The target is a nucleotidyltransferase domain-containing protein from a candidate division KSB1 bacterium, and the sequence shown may be one domain of it. Nucleotidyltransferases are enzymes that transfer nucleotides onto other molecules.

Target sequence: MIVNTIVKHAKAARIILFGSRARQDAHPRSDYDVAIDDPQLTPALLAKLRAELEALPTLLNIDLVWINHAAPVLRHRILSEGKTLYE

The site combines helical residues (Ile2, Val3, Asn4, Val7 and Leu79 to Glu81), strand residues (Arg14, Leu17, Tyr32 and Lys83 to Tyr86) and loops that include Met1, Lys11, Ala12 and Glu87. Oily side chains such as Ile2, Val3, Leu17 and Leu85 lie among charged ones: Arg14 and Lys83 are positive, Glu81 and Glu87 negative.

The binder is an antibody Fv, a heavy and a light variable domain, numbered sequentially along each chain.

Starting design: VH: EVQLVESGGGLVQPGGSLRLSCAASGFTFSDSSMSWVRQAPGKGLEWVANIERDLGRTYYLDSLKGRFTISRDNAKNSLYLQMNSLRAEDTAVYYCARAGYRDLKDNKPWGQGTLVTVSS VL: DIQMTQSPSSLSASVGDRVTITCRASQGILSVLAWYQQKPGKAPKLLLYAITNLASGVPSRFSGSGSGTDFTLTISSLQPEDFATYYCQQKDIDTYTFGQGTKVEIK

Structure prediction before any mutation:
Amino acid sequence: MIVNTIVKHAKAARIILFGSRARQDAHPRSDYDVAIDDPQLTPALLAKLRAELEALPTLLNIDLVWINHAAPVLRHRILSEGKTLYE
Amino acid sequence: EVQLVESGGGLVQPGGSLRLSCAASGFTFSDSSMSWVRQAPGKGLEWVANIERDLGRTYYLDSLKGRFTISRDNAKNSLYLQMNSLRAEDTAVYYCARAGYRDLKDNKPWGQGTLVTVSS
Amino acid sequence: DIQMTQSPSSLSASVGDRVTITCRASQGILSVLAWYQQKPGKAPKLLLYAITNLASGVPSRFSGSGSGTDFTLTISSLQPEDFATYYCQQKDIDTYTFGQGTKVEIK
């Protein structure tokens, strides 16, 4: 669900799972923390992706981070703990 | 032009070891996650292992953990598969491939494979 | 270890026929599905990725669809060069799994 939704609009993106689900210490109801690496992404497309992810038939929150514009500390965390879902 | 060339296959006895290499060219190797996939004669495809691009995180088919080790050397544009405690069921053609889909200008070629035969 | 099931295991069809191959795969919020073509004596070639997206250079007669656990590869008008074995592949977080393959023969 998540990857296909993003790839519909951002085929060249790298998609990375991070946070507790990537570390495998998640509660069953934990958020999905997802990073998108796409230097060609726009703020308008990012907002569209967030809206479509929120509309997915799941009760869990999907938090989408645009890694190319994230603070360096967050970017390093994503790359160090993350698992690549799509590239 | 993208090229992947596997080498290091051959005949080996059960319990033996073998190291496969894959020489990569025509793309930025350090930006690609890499895979080994095998195919036993007359059988389907079976994924063996992946190694991620940046931090070298590795993933294995469960039945191969502890016997096989994937590694990479970005300075040499090379991917490796160390195979230990080989068994007859490891007999296959081993393919090197890029793991991702991002650059679709070229049909993403696999290598032509290297044959590993495990037999007395 | 997740098993994927392709149907049929083999089929024969005439040039111009519509061919459908199905793949039953596990449903995952994070999983990704791809299709590969392999001709005899050759390495596999990517056809489709993320269910519906054609790989570069793949003719538009190939299409993919599906949701849940059921996914399809369709060839809208079979050509002689489409004689091959087709594999679905699912990537989950830590693992990749191939279907057992579907051999397509041209009559």

In the starting model, the heavy chain covers the charged side of the site. Asp54 forms a salt bridge with the target's Arg14, and Tyr101 packs against Tyr86. The light chain covers the oily side, with Ile29, Leu30 and Val32 in CDR-L1 and Ile93 in CDR-L3. Every effect on binding described here comes from a model's scoring of predicted structures; nothing has been measured, and whether any design really binds is unknown.

Each round changes the running best, and a change is kept only if the prediction favors it.

## Round 1: heavy R102N/light L30T

Heavy Arg102, in CDR-H3, packs on the target's Ala12 and Glu87, and its side chain hydrogen-bonds to the backbone of Ala12. Its own backbone also bonds to that of Glu87. Light Leu30, in CDR-L1, packs on Leu17, Tyr32 and Leu85. The mutations put a shorter, uncharged side chain at the first position and a smaller, more polar one at the second.

The modelled interface deteriorates sharply, and the starting design remains the running best. The model settles on no placement it trusts for either new residue, so new contacts cannot be read. Threonine probably suits the oily patch around Leu17 less well than leucine, but the pair does not show which mutation does the harm.

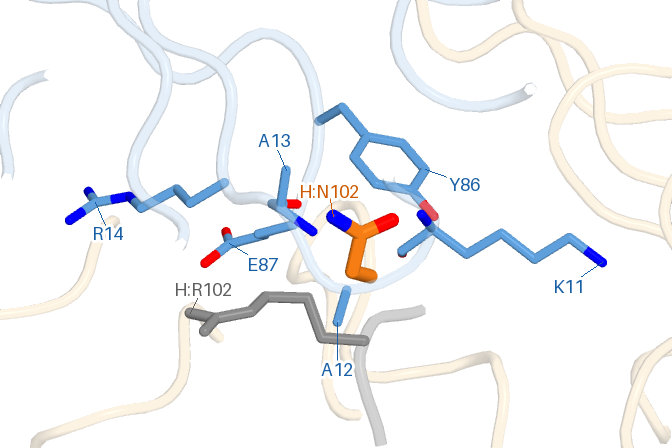
Heavy R102N laid onto the earlier design's pose, with the old side chain in gray, the new one in orange and target residues including Ala12, Arg14 and Glu87 in blue. Only one of the repeated predictions is pictured each time, with dashes for its possible hydrogen bonds; the text follows the consensus of the predictions, so the two can differ.

## Round 2: heavy E52N/light N53Y

Heavy Glu52, in CDR-H2, hydrogen-bonds through its side chain to the backbone of the target's Thr84. Light Asn53, in CDR-L2, only grazes Val7 and Lys11. One mutation shortens a side chain that has a defined contact; the other enlarges one that has almost none.

The modelled interface deteriorates, and neither mutation is kept. Tyr53 does pack on Val7 and Lys11, and heavy Asp54 now packs on Leu79. Against that, Asn52 hardly reaches Thr84, and light Ile29 loses its contacts with Met1 and its backbone bond to Ile2. Asparagine is shorter than glutamate, which may explain the lost bond to Thr84.

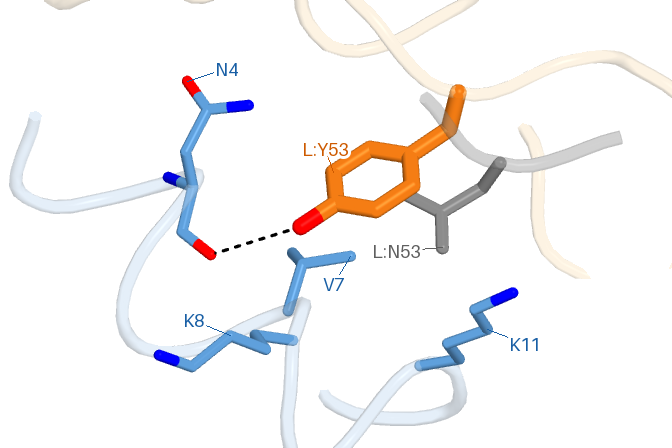
Light N53Y beside the target's Asn4, Val7, Lys8 and Lys11.

## Round 3: heavy L55R/heavy Y59K

Both positions are in CDR-H2. Leu55 packs on the target's Ser80, while Tyr59 makes only slight contact with Lys83. The mutations add two positive charges to a loop that already carries Arg53 and Arg57.

The prediction turns against the pair: the modelled interface deteriorates, and the starting design stands. Neither new side chain is placed with confidence. Crowding of positive charge, with Lys59 close to the target's Lys83, is a plausible cause.

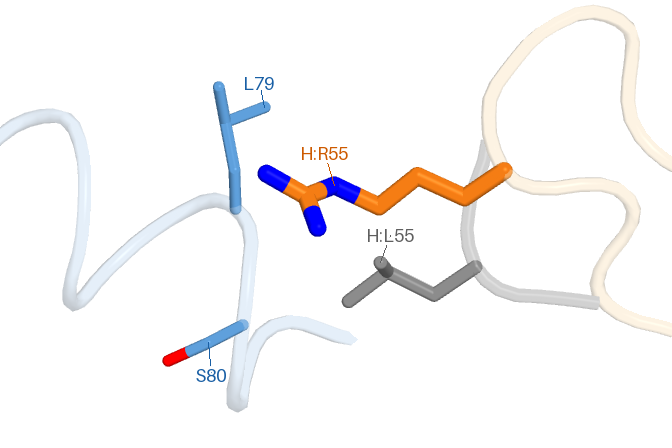
Heavy L55R beside the target's Leu79 and Ser80.

## Round 4: heavy E52R/heavy G100S/light V32L

Glu52 returns, this time with its charge reversed. Heavy Gly100, in CDR-H3, lightly touches the target's Glu87, and light Val32, in CDR-L1, packs on Val3. Serine adds a small polar side chain at the glycine, and leucine enlarges the valine.

The modelled interface deteriorates by a wide margin, so nothing is carried forward. None of the three new residues has a reliable placement. Arginine at position 52 would bring positive charge toward the neighborhood of Lys83, a possible reason for the drop, though the three effects cannot be separated.

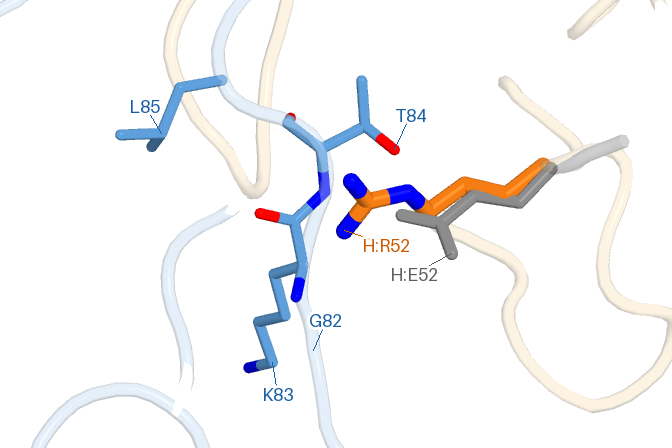
Heavy E52R laid onto the earlier design's pose, near the target's Gly82, Lys83, Thr84 and Leu85.

## Round 5: heavy R102E/light I51S

Heavy Arg102, with its contacts to Ala12 and Glu87, now receives the opposite charge. Light Ile51, in CDR-L2, barely meets the target's Asn4 and becomes a small polar serine.

Again the modelled interface deteriorates severely, and the starting design is retained. The model gives no dependable position for either residue. A glutamate at 102 would face the target's Glu87, and repulsion between like charges is the likeliest objection. What the serine contributes remains unknown.

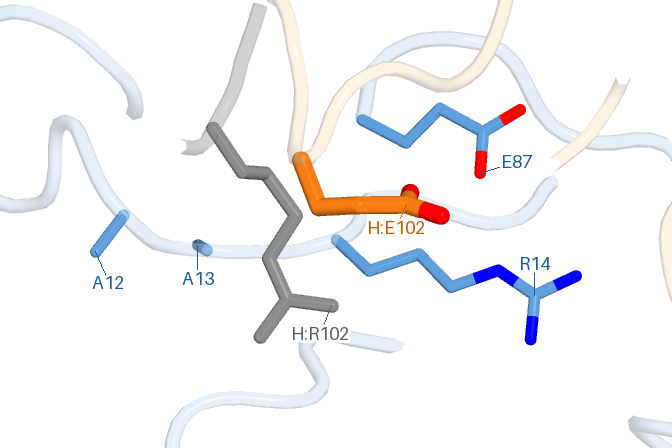
Heavy R102E laid onto the earlier design's pose, with the target's Ala12, Ala13, Arg14 and Glu87.

## Round 6: light I51D

Light Ile51 is mutated alone, to aspartate. The old side chain is oily, and its one target neighbor, Asn4, is polar and only lightly touched.

The modelled interface improves, and I51D enters the running best. Asp51 hydrogen-bonds to Asn4 and packs on it, while light Leu30 gains packing on Ile2. A polar partner for a polar residue is the natural reading, and because the mutation stands alone, the predicted gain belongs to it.

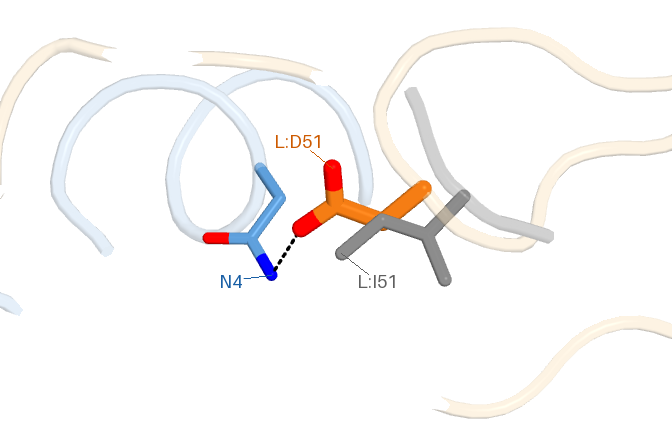
Light I51D beside the target's Asn4.

## Round 7: heavy L55H

Heavy Leu55, packed on the target's Ser80, is the only residue changed. Histidine is similar in bulk but carries a polar ring.

The modelled interface holds level, so the running best does not change. His55 still packs on Ser80, though light Leu30 no longer packs on Ile2. The main local contact survives the exchange, which may be why the prediction hardly moves.

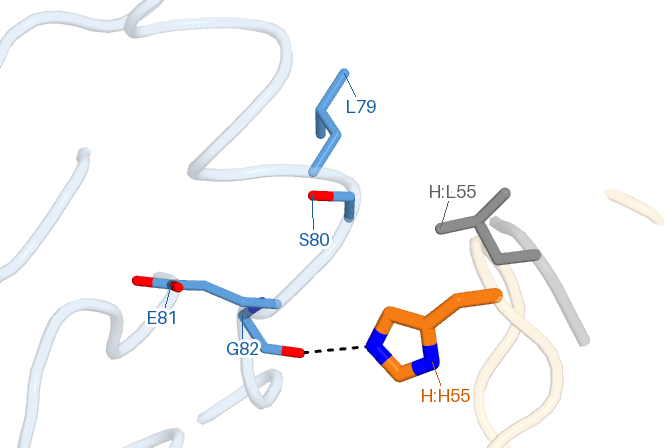
Heavy L55H beside the target's Leu79, Ser80, Glu81 and Gly82.

## Round 8: heavy Y59M/light S31P

Heavy Tyr59 and light Ser31 both sit at the margin: the first lightly touches the target's Lys83, the second Met1. Methionine replaces an aromatic ring with a flexible chain, and proline stiffens the CDR-L1 backbone.

No meaningful change follows in the modelled interface, and the pair is set aside. Neither new residue keeps a steady contact with the target, and Leu30's packing on Ile2 is lost. Since the old contacts were slight, there was probably little to lose at these two positions.

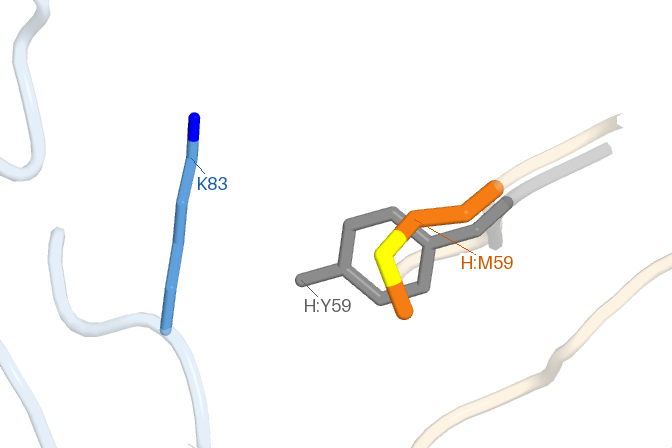
Heavy Y59M beside the target's Lys83.

## Round 9: heavy R102Y/light N53I

In the running best, heavy Arg102 is held by a backbone-to-backbone hydrogen bond with the target's Glu87. Light Asn53 still only grazes Val7 and Lys11. The mutations bring in an aromatic ring and an oily branched side chain.

The modelled interface stays about where it was, and neither mutation is adopted. Ile53 packs on Val7 and Lys8, and light Thr52 gains a hydrogen bond to Asn4. In exchange, Tyr102 barely touches Glu87, Glu52 loses its bond to Thr84, and packing by Leu30 on Ile2 and by Ile93 on Leu17 disappears. Gains and losses seem roughly to offset each other.

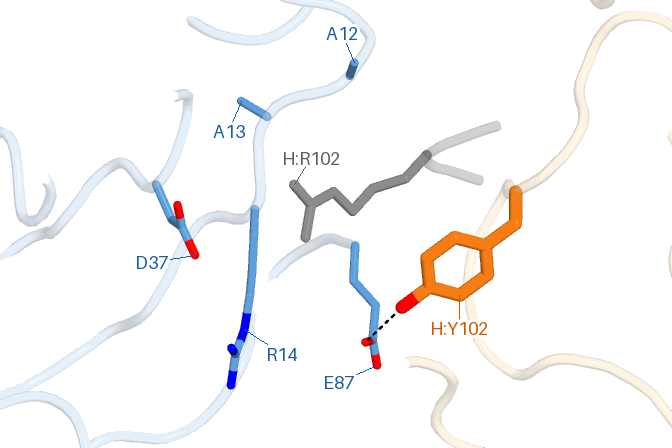
Heavy R102Y among target residues including Ala12, Arg14, Asp37 and Glu87.

## Round 10: heavy R102S/light I93L

Heavy Arg102, still bonded through its backbone to the target's Glu87, becomes a small serine. Light Ile93, in CDR-L3, packs on Leu17 and Lys83 and becomes leucine, an oily residue of the same size but different shape.

The prediction scarcely shifts: the modelled interface is about as good as before, and the running best stays. Ser102 keeps the backbone bond and packs on Ala12 and Glu87. Leu93 keeps Lys83 but loses Leu17, and Leu30 again loses Ile2. The backbone bond does not depend on a long, charged side chain, which may be why serine is tolerated.

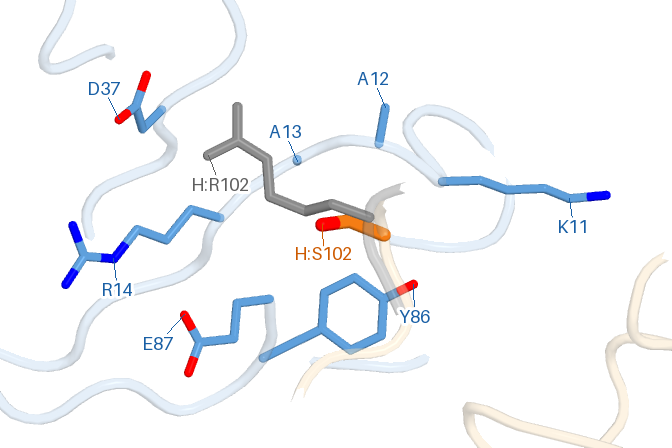
Heavy R102S among target residues including Ala12, Arg14, Tyr86 and Glu87.

## Round 11: heavy S33N/light Y49D/light N53G

Heavy Ser33, in CDR-H1, hydrogen-bonds to the target's Glu87. Light Tyr49, a framework residue, packs on Tyr86, and light Asn53 has only its slight contacts. The mutations enlarge the serine, replace the aromatic ring with a small negative charge, and strip position 53 to glycine.

The modelled interface deteriorates heavily, and all three are dropped. No trustworthy placement emerges for any of them. Losing the aromatic ring opposite Tyr86 is a reasonable suspect, but the round cannot isolate it.

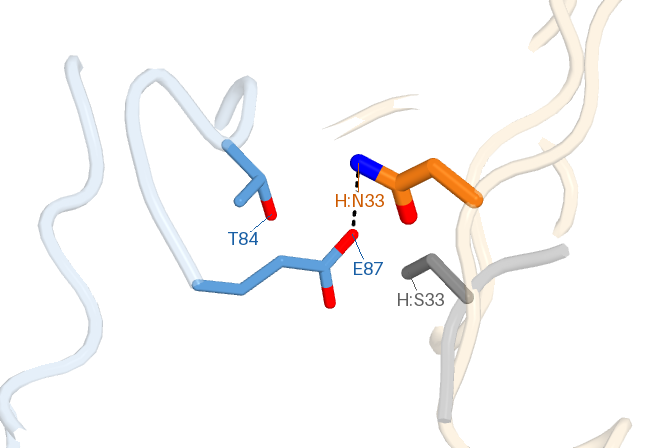
Heavy S33N beside the target's Thr84 and Glu87.

## Round 12: heavy L55R/heavy R57L/light I29L

Arginine returns at heavy position 55, where Leu55 packs on the target's Ser80. This time Arg57, whose side chain hydrogen-bonds to the backbone of Ser80 and Gly82, becomes leucine. In CDR-L1, light Ile29 bonds through its backbone to Met1 and Ile2 and packs on both, as well as on Tyr32 and Thr58; it too becomes leucine.

The modelled interface improves, and all three mutations join the running best. Arg55 takes over the bonds to the backbone of Ser80 and Gly82 and packs on Ser80 and Glu81. Leu57 barely touches Gly82 and Lys83, and Leu29 repeats the contacts of Ile29. One arginine appears to replace the other without adding net charge to the loop, though the gain belongs to the trio.

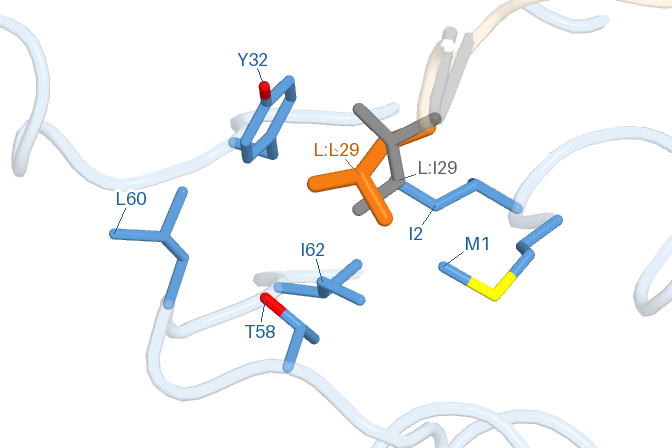
Light I29L among target residues including Met1, Ile2, Tyr32 and Thr58.

## Round 13: light V32M/light Y49Q

Light Val32 packs on the target's Val3, and light Tyr49 on Tyr86. Methionine is longer and more flexible than valine; glutamine is polar and has no ring.

The modelled interface deteriorates drastically, leaving the running best intact. Neither residue can be placed reliably. Glutamine cannot offer Tyr86 an aromatic partner, a likely weakness, but methionine's share is unresolved.

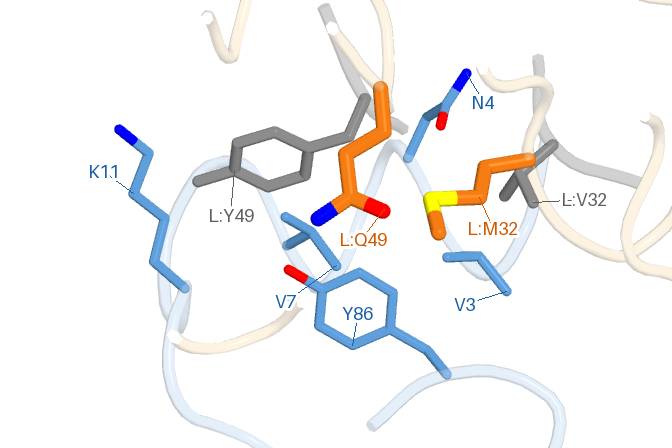
Light V32M and Y49Q, with target residues including Val3, Val7 and Tyr86.

## Round 14: light S31V/light V32I

These neighbors in CDR-L1 both become branched, oily residues. Ser31 only brushes the target's Met1, while Val32 packs on Val3.

The modelled interface improves, and both mutations are carried forward. The listed contacts are the same as before: Val31 brushes Met1 and Ile32 packs on Val3. They therefore do not explain the gain; a slightly larger oily surface near Met1 and Val3 is only a possibility.

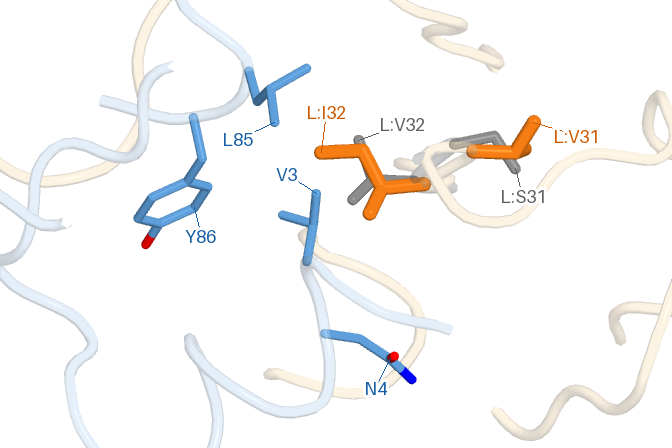
Light S31V and V32I near the target's Val3, Asn4, Leu85 and Tyr86.

## Round 15: heavy L57D/light L30A/light Y49M

Heavy Leu57 has slight contact with the target's Gly82 and Lys83. Light Leu30 packs on Ile2, Leu17, Tyr32 and Leu85, and light Tyr49 on Tyr86. The mutations introduce a negative charge, cut a large oily side chain to a small one, and replace an aromatic ring with a flexible chain.

The modelled interface deteriorates greatly, and the running best is unchanged. None of the new residues is confidently positioned. Alanine is too small to fill leucine's space among four target residues, which probably contributes, but the blame cannot be divided.

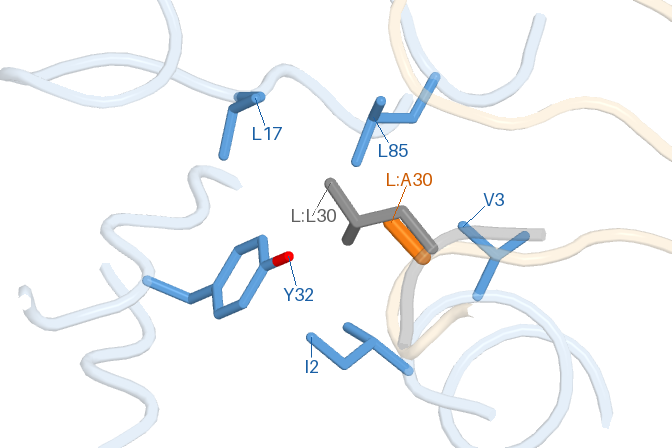
Light L30A among target residues including Ile2, Leu17, Tyr32 and Leu85.

## Round 16: heavy G100Q/heavy Y101G/light Y49K

Heavy Gly100 lightly touches the target's Glu87. Its neighbor Tyr101 packs on Tyr86 and shares a backbone-to-backbone bond with Glu87, while light Tyr49 also packs on Tyr86. Here CDR-H3 loses its ring and gains a long polar side chain next door, and lysine replaces the framework tyrosine.

A steep decline follows: the modelled interface deteriorates far below the running best, which stays. Gln100 does bond to the backbone of Leu85, Lys49 still packs on Tyr86, and heavy Arg53 gains a salt bridge with Glu87. But Gly101 barely touches Glu87, and the hydrogen bonds of Ser33 to Glu87 and Glu52 to Thr84 are gone. Glycine has no side chain to pack on Tyr86, a likely part of the loss.

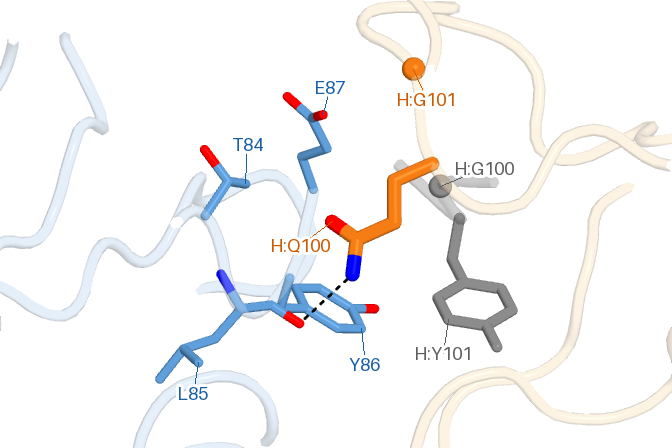
Heavy G100Q and Y101G beside the target's Thr84, Leu85, Tyr86 and Glu87.

## Round 17: heavy R53D/heavy L57R

Heavy Arg53 packs on the target's Arg14 despite their like charges, and aspartate reverses its charge. Leu57, with its slight contacts, goes back to arginine, now beside Arg55.

The modelled interface deteriorates, and neither mutation is accepted. Arg57 recovers its bonds to the backbone of Ser80 and Gly82. Arg55, however, leaves Ser80 and Glu81 for Leu79 and Thr84 and comes near Arg14, while Asp53 lies near Glu87. Both shifts place like charges together, a probable cost.

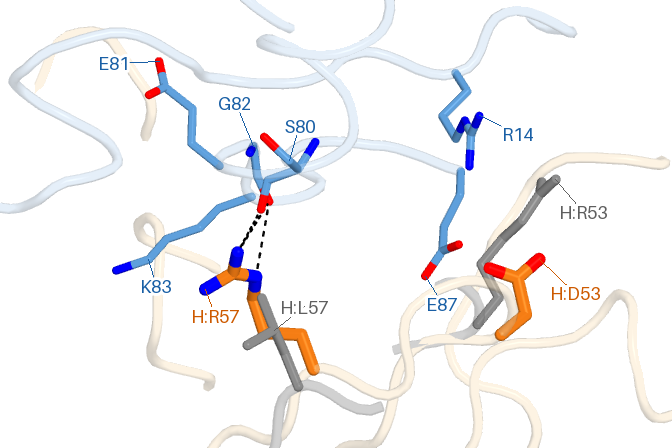
Heavy R53D and L57R among target residues including Arg14, Ser80, Gly82 and Glu87.

## The final design

The overall best is the design from Round 14. It carries heavy L55R/R57L and light I29L/S31V/V32I/I51D, and its modelled interface is far better than that of the starting design.

Final design: VH: EVQLVESGGGLVQPGGSLRLSCAASGFTFSDSSMSWVRQAPGKGLEWVANIERDRGLTYYLDSLKGRFTISRDNAKNSLYLQMNSLRAEDTAVYYCARAGYRDLKDNKPWGQGTLVTVSS VL: DIQMTQSPSSLSASVGDRVTITCRASQGLLVILAWYQQKPGKAPKLLLYADTNLASGVPSRFSGSGSGTDFTLTISSLQPEDFATYYCQQKDIDTYTFGQGTKVEIK

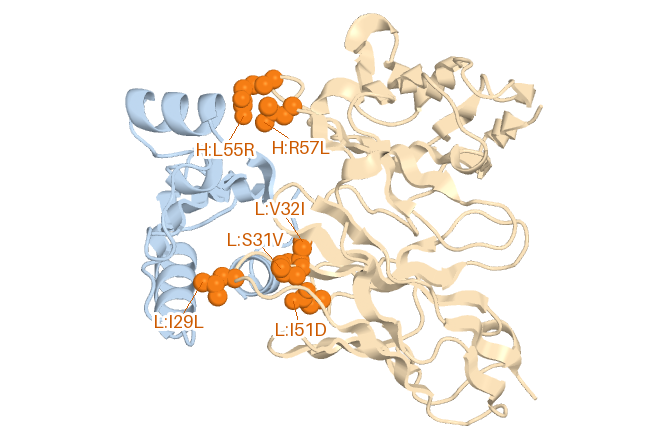
The whole final complex, with the target in pale blue, the binder in pale orange and the side chains that differ from the start as orange spheres.

## What this target wants from a binder

On the light chain, the predictions favor oily side chains at positions 29 to 32, facing Met1, Ile2, Val3, Leu17, Tyr32 and Leu85. Leucine at 30 looks important, since threonine and alanine both appear only in steep declines, though never alone. At 32, isoleucine belongs to a gain, while leucine and methionine belong to losses. Tyrosine at 49 is best kept: aspartate, glutamine, methionine and lysine all accompany large declines, again always with other mutations. Aspartate at 51, matched to Asn4, is the clearest single lesson because it was tested alone.

On the heavy chain, CDR-H2 seems to want one arginine reaching the backbone of Ser80 and Gly82, from position 55 with leucine at 57. Both rounds with arginine at 55 and 57 together fared worse, each with a further mutation present. Glutamate at 52, arginine at 53 and tyrosine at 101 are worth keeping, though the evidence against their replacements is shared with other changes. Position 102 is more forgiving: serine and tyrosine hold level, whereas glutamate, near Glu87, sits in a steep decline. Asp54, facing Arg14, and light Asp94, facing Lys83, form salt bridges in the final model but were never varied.

What to avoid, on these predictions, is like charge beside Arg14, Lys83 or Glu87 without a compensating contact, small or polar replacements in the oily patch, and the loss of the aromatic rings that meet Tyr86.